Shaping a nanobody against a Thermodesulfobacteriota transcriptional repressor

The target is a transcriptional repressor from Thermodesulfobacteriota: MCKHCDYAQLLEAADLEATANRLLIMEVIGSNNSPLTAAEVFHTVERTRSINRVTVYRILDLLVEKHLLERISTGGRAAHFGMAPNEHHPSHPHFFCMNCGMMSCLSSESLTVHPENLQKTFPGRIQRIEIRVEGICNTCLKQEIKRSV

The starting nanobody, numbered sequentially along its chain, is: EVQLVESGGGLVQPGGSLRLSCAASGFTFSSYAMSWVRQAPGKGLEWIGRIHPNGNTAYNPSLQSLVTISRDNSKNTLYLQMNSLRAEDTATYYCARLDGYYADDMDYWGQGTTVTVSS

All structures and effects on binding described here are computed predictions, not laboratory measurements.

The first design makes the swaps H52K and A103D in the binder, and predicted affinity decreases sharply. In the starting nanobody, H52 of CDR2 rests against target M102, while A103 of CDR3 grazes target T37 and H80. The variant cannot be placed reliably on the target. A charged lysine may be a poor neighbour for a nonpolar methionine, but either new charge could be responsible.

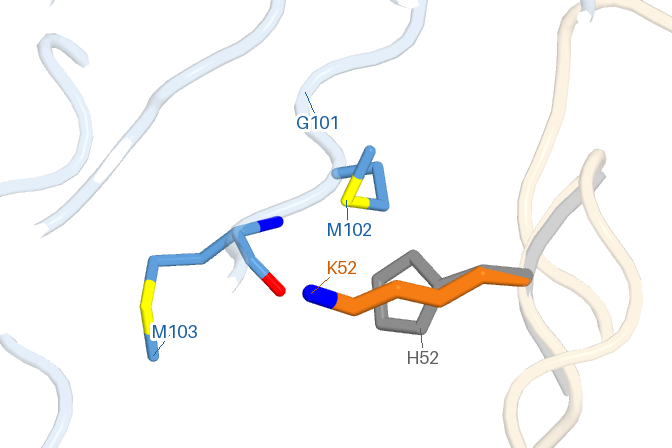
H52K is laid onto the earlier pose near target G101, M102 and M103, with the old side chain gray, the new one orange and target residues blue. In every panel, a dashed line is a polar contact in that particular model; some don't hold up in repeat predictions, and the text doesn't count them.

Combining H52K, G100Y and A103D also has a strongly negative predicted effect relative to the start. Binder G100, in CDR3, originally makes only slight contact with target C100. Tyrosine offers far more surface than glycine, but it does not restore a dependable binding pose in the presence of the two charged swaps.

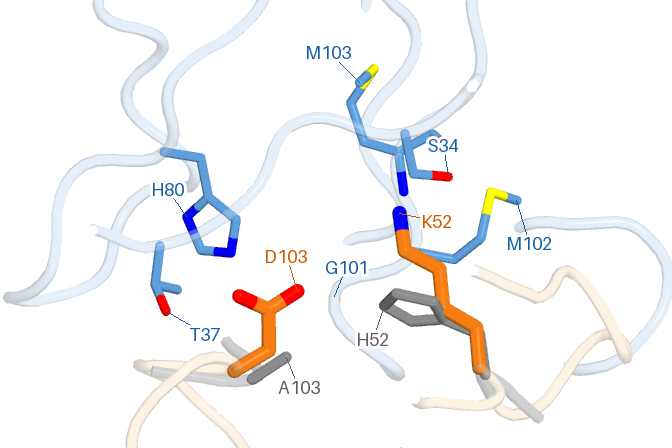
H52K and A103D are overlaid on the earlier pose, with target T37, H80 and M102.

With H52V, Y101N and Y102L, the nanobody underperforms in silico by a wide margin. Binder Y101 originally lies against target M98 and N99 and hydrogen bonds to the M98 backbone, while binder Y102 covers target T74 and G75. The swaps remove three aromatic rings at once, which may explain why no clear pose emerges.

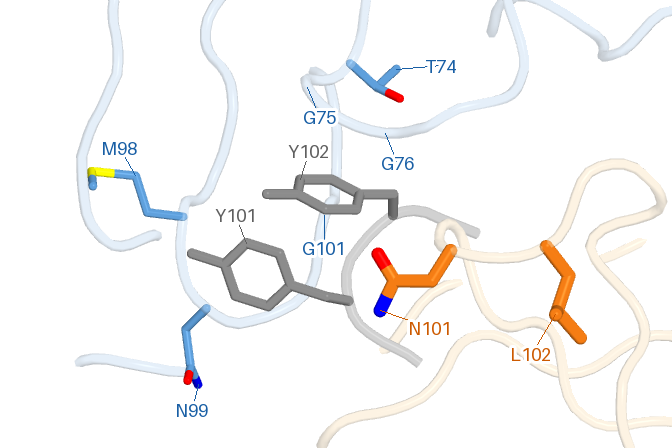
Y102L and Y101N are overlaid on the earlier pose, near target T74, G75, M98 and N99.

Next come S30Q, R50S and Y102N, and predicted affinity decreases steeply. Binder S30, in CDR1, starts with a hydrogen bond to target Q143. Binder R50, in CDR2, forms a salt bridge with target E40 and a hydrogen bond to the backbone of target P35. Serine has neither the reach nor the charge of arginine, a plausible cost, although the new pose is too uncertain to confirm it.

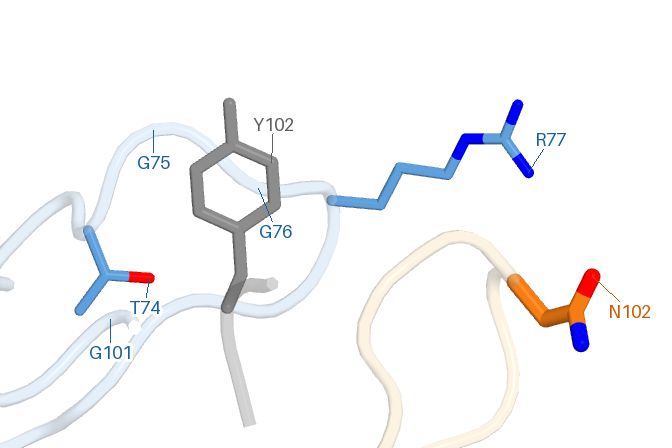
Y102N is shown on the earlier pose beside target T74, G75 and G76.

The predicted effect of R50H with D104Q is strongly negative. Binder D104, in CDR3, originally sits against target G76 and A78 and hydrogen bonds to the backbone of target R77. The variant has no reliable placement. Histidine, short and mostly neutral, is probably a poor substitute for arginine beside target E40, but the two swaps cannot be judged separately here.

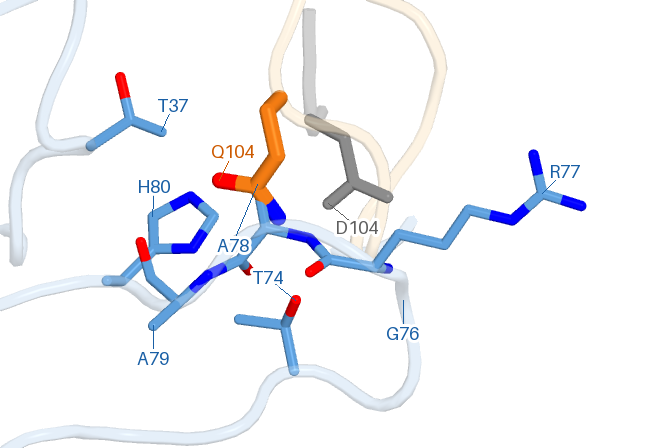
D104Q is shown on the earlier pose among target T74, G76, R77 and A78.

A design carrying N54Y and A103W underperforms the start in silico. Binder N54, in CDR2, originally leans on target M102, and binder A103 only skims the surface. Both become large aromatic residues that might crowd the interface, though there is no trustworthy pose in which to check their fit.

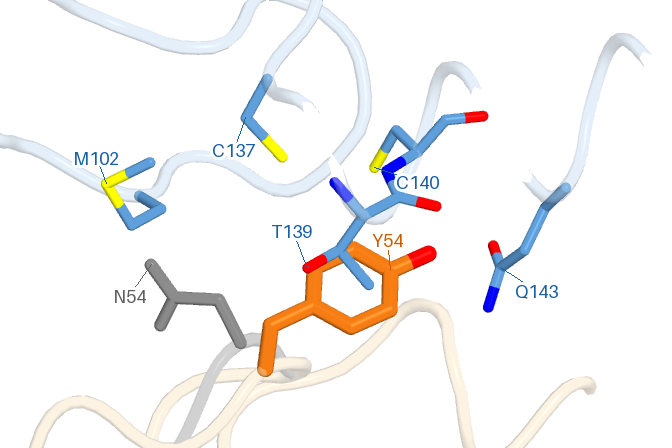
N54Y is laid onto the earlier pose near target M102, T139 and Q143.

With S31N and A58L, predicted affinity decreases. In CDR1, binder S31 lightly contacts target N99, C100 and Q143, and asparagine keeps only the touch on C100. In CDR2, leucine turns the faint contacts of A58 into firm packing against target N32, S34 and L36. These contacts do not readily explain the loss, and they show that added packing need not make a better design.

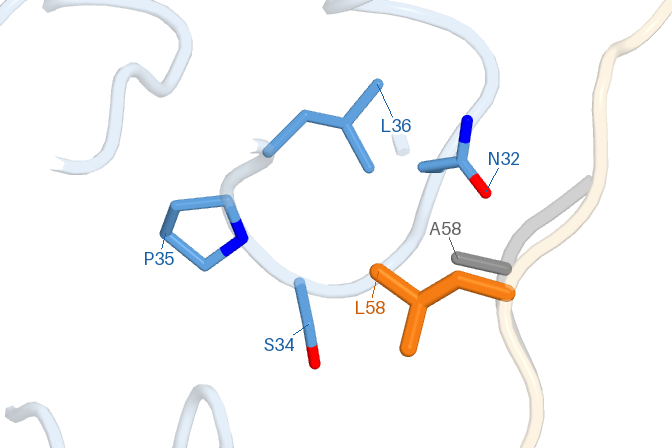
A58L is shown with target N32, S34, P35 and L36.

The combination of H52K, N56S and A103Y greatly underperforms in silico. Binder N56, in CDR2, originally just brushes target M102 and M103, and the variant finds no settled position. Lysine at binder position 52 has now accompanied large losses with either aspartate or tyrosine at 103, which casts suspicion on the lysine without isolating it.

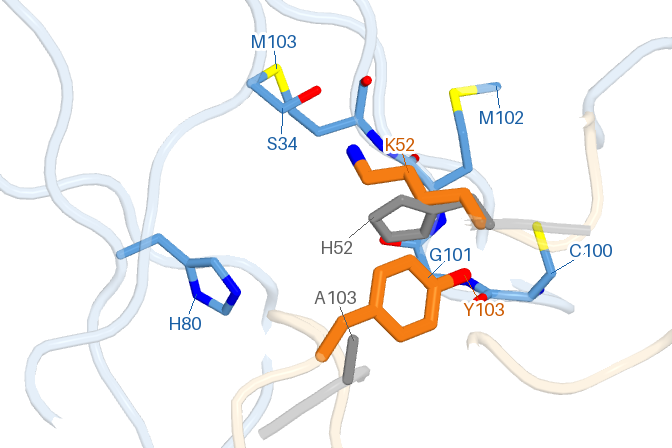
H52K and A103Y are overlaid on the earlier pose, with target H80, C100, G101 and M102.

The CDR1 swaps T28N and S30A leave predicted affinity essentially unchanged. Binder T28 has no consistent partner, and asparagine only just reaches target R147. Alanine at 30 stays near target Q143 but gives up the serine's hydrogen bond. That bond appears dispensable here, unless the other swap offsets its loss. Neither swap is kept.

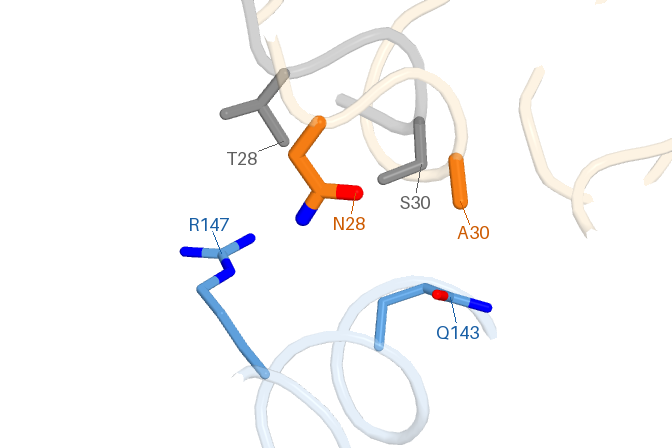
S30A and T28N are shown with target Q143 and R147.

Pairing H52F with A103V has a negative predicted effect. Phenylalanine preserves the histidine's contact with target M102 and adds target G101, while valine trades the alanine's light contacts with target T37 and H80 for packing against that same glycine. The loss is milder than in earlier designs that alter binder position 52, perhaps because a flat ring remains, but the contacts do not reveal its cause.

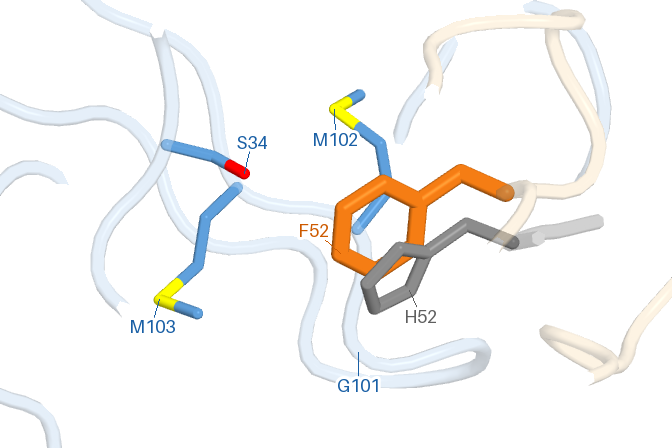
H52F is shown beside target G101, M102 and M103.

When N54A, Y102S and A103G are made together, predicted affinity decreases. Binder residue 54 leaves target M102 and has only a glancing contact with target T139. Binder residue 102 loses target T74 and G75, and neither it nor residue 103 finds a lasting partner. All three side chains shrink, so lost packing is a reasonable explanation. The starting nanobody remains the best design so far.

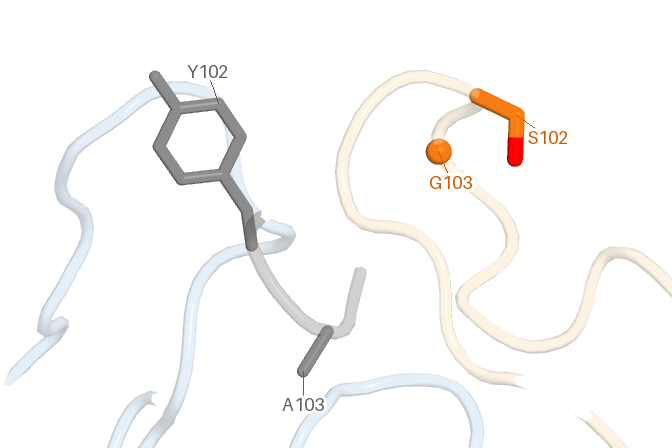
Y102S and A103G are shown with the old binder laid onto the new pose, with no target residue near enough to draw.

A design with N56S, Y101Q and D104Q outperforms the start in silico. Binder S56 keeps a light touch on target M102. Binder Q101 loses the tyrosine's hydrogen bond and merely grazes target M98 and N99. Binder Q104 stays against target A78 but hydrogen bonds to target T74 in place of the R77 backbone.

The longer, neutral glutamine may suit this target loop better than aspartate, although the gain belongs to the three swaps together. Since D104Q is tolerated here, R50H becomes the likelier cause of the earlier loss by that pair. All three swaps are carried forward in the new best design so far.

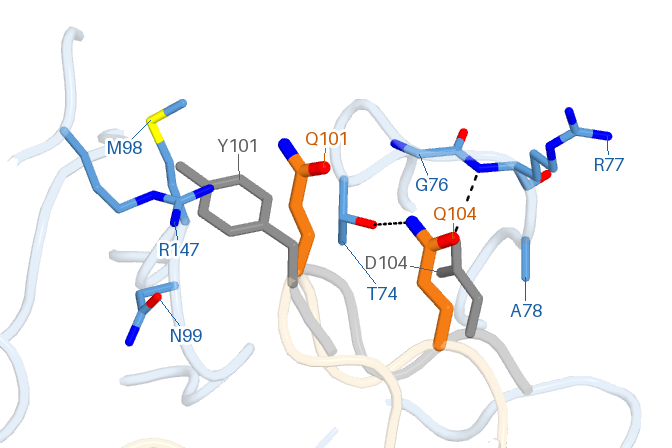
D104Q and Y101Q are shown with target T74, R77, A78, M98 and N99.

On this background, S30T, S31N and N54S have a strongly negative predicted effect. Binder T30 loses the serine's hydrogen bond to target Q143, while binder N31 gains one to target N99 and binder S54 settles more closely on target M102. Elsewhere, the bond from binder Q104 to target T74 disappears. The mixed local changes hardly account for so large a loss, but they suggest that swaps in other loops can disturb CDR3.

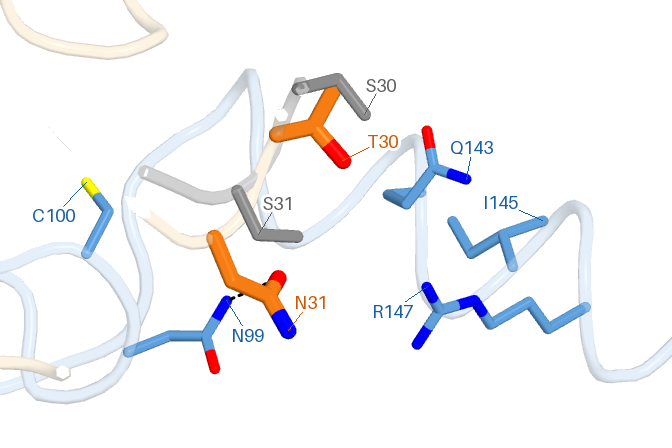
S31N and S30T are shown near target N99, C100 and Q143.

The next design introduces N54A, Q101Y and Y102S, and it heavily underperforms in silico. In the best design so far, binder Y102 lies against target T74 and M98, whereas binder N54 and Q101 make only light contacts. The variant cannot be positioned with confidence. N54A and Y102S have now appeared together in two losses, and restoring the original tyrosine at 101 does not rescue them.

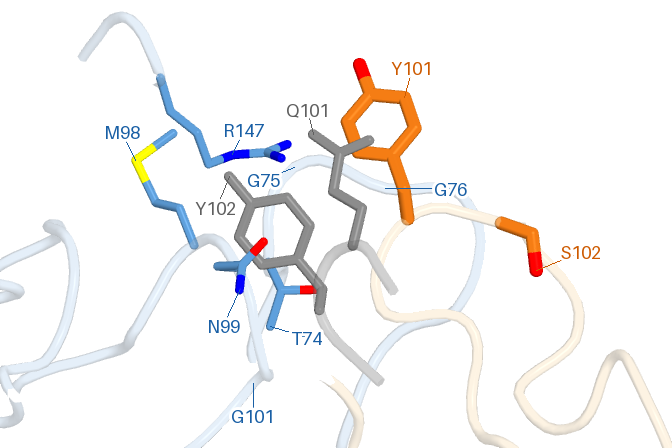
Y102S and Q101Y are overlaid on the earlier pose, near target T74, M98 and N99.

With S30N, R50L and G100L, predicted affinity decreases greatly. Leucine at binder position 50 can form neither the salt bridge to target E40 nor the hydrogen bond to the target P35 backbone. The other swaps alter residues near target Q143 and C100 and may contribute. Still, serine, histidine and leucine at 50 have each come with an unresolved pose, suggesting that arginine helps anchor the nanobody.

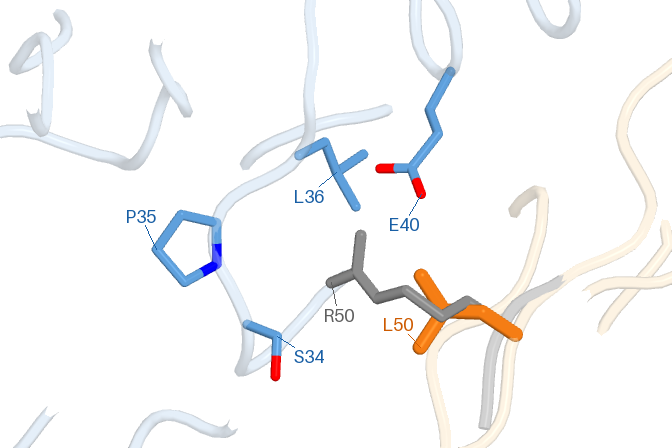
R50L is laid onto the earlier pose beside target P35, L36 and E40.

The swaps S31G and G100Y come next, and predicted affinity increases. Where binder G100 only brushes target N99 and C100, tyrosine lies against target H80, C100 and G101. Binder G31 replaces the serine's faint contacts with a hydrogen bond from its backbone to target N99. Binder Q101 also gains a hydrogen bond to N99, and binder T28 meets target R147, although binder Y102 loses its packing with target T74.

The ring probably fills unused space, while glycine may let CDR1 approach more closely. The earlier loss involving G100Y therefore seems to reflect its companions, H52K and A103D. Both new swaps are kept in the best design so far.

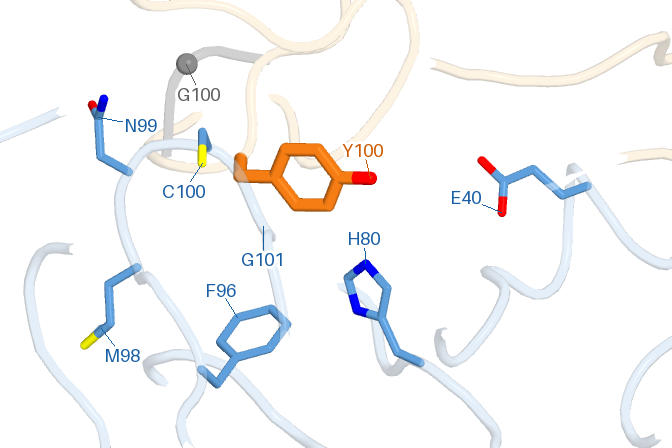
G100Y is shown near target H80, C100 and G101, with the old binder laid onto the new pose.

Adding H52M and Q104Y has a large negative predicted effect. In the best design so far, binder H52 hydrogen bonds to the backbone of target C100 and rests against target G101 and M102. Methionine keeps only the M102 contact. Binder Q104 lies against target R77 and A78, whereas tyrosine finds no stable partner. Although binder N54 gains packing with target M102, the bonds from binder G31 and Q101 to target N99 vanish, as does the contact of binder T28 with target R147.

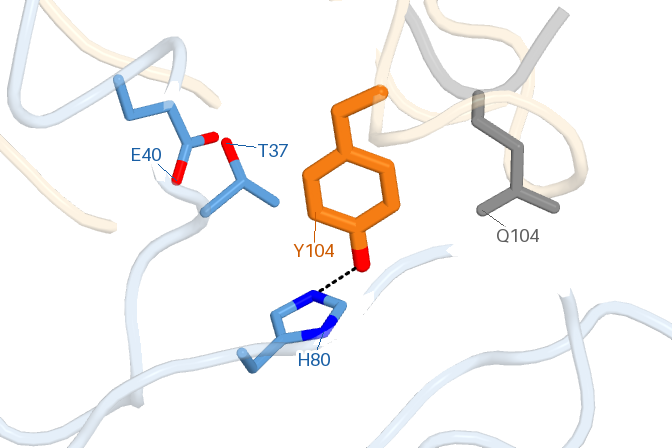
Q104Y is shown with target T37, E40 and H80, with the old binder laid onto the new pose.

A design with H52S and Q104G substantially underperforms the best design so far in silico. Serine holds none of the histidine's contacts, and glycine only skims target T37, A39 and A78. Binder T28 again loses target R147, binder G31 loses its bond to target N99, and binder Y100 loses its packing with target C100. Small replacements thus fare poorly just as bulky ones do, suggesting that shape and polar groups both matter at one or both positions.

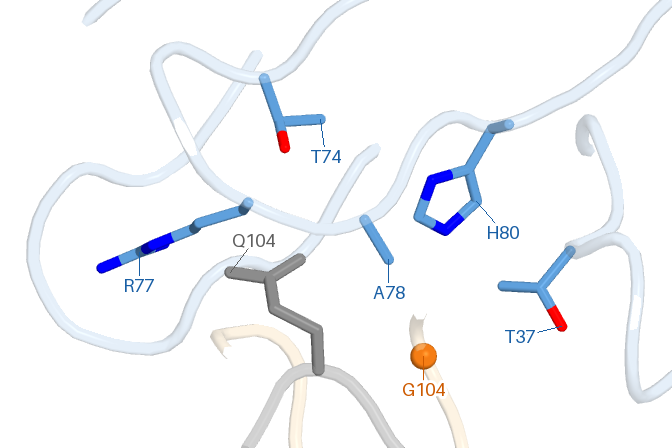
Q104G is shown with target T37, R77, A78 and H80.

The best design overall carries S31G, N56S, G100Y, Y101Q and D104Q. It far outperforms the start in silico, and its interface is predicted with moderate confidence. Its sequence is: EVQLVESGGGLVQPGGSLRLSCAASGFTFSGYAMSWVRQAPGKGLEWIGRIHPNGSTAYNPSLQSLVTISRDNSKNTLYLQMNSLRAEDTATYYCARLDYQYAQDMDYWGQGTTVTVSS

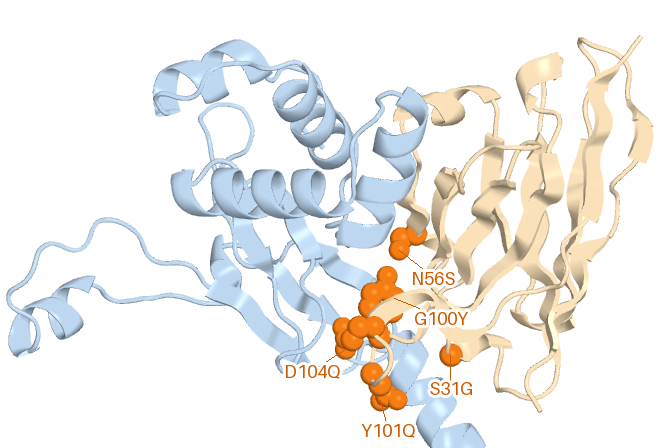
The whole final complex shows the target in pale blue and the binder in pale orange, with side chains that differ from the start as orange spheres.

Against this target, the predictions favor a binder that keeps R50 and H52 in CDR2. The long, positive arginine reaches target E40 and the P35 backbone, while the histidine offers a compact ring that both packs and hydrogen bonds along target C100 to M102. Every design replacing either has lower predicted affinity, though always alongside other swaps.

The framework also carries much of the modelled interface. Binder W47 lies against target L36, E40 and H43, binder L45, N60 and P61 add packing, and binder E46 pairs with target R47. Binder R38 puts a like charge near that same arginine. None of these positions is varied, so their importance is inferred from contacts alone.

In the other loops, the predictions favor glycine at binder position 31 together with tyrosine at 100, engaging target H80 and N99 to G101. They also favor neutral, polar glutamines at binder positions 101 and 104, facing target N99, R77 and A78, in combination with serine at 56. Binder T28 and S30 add hydrogen bonds to target R147 and Q143, though the latter bond may be optional. The predictions disfavor combinations that replace binder N54, Y102 or A103, and above all those that give up the arginine at 50 or the histidine at 52.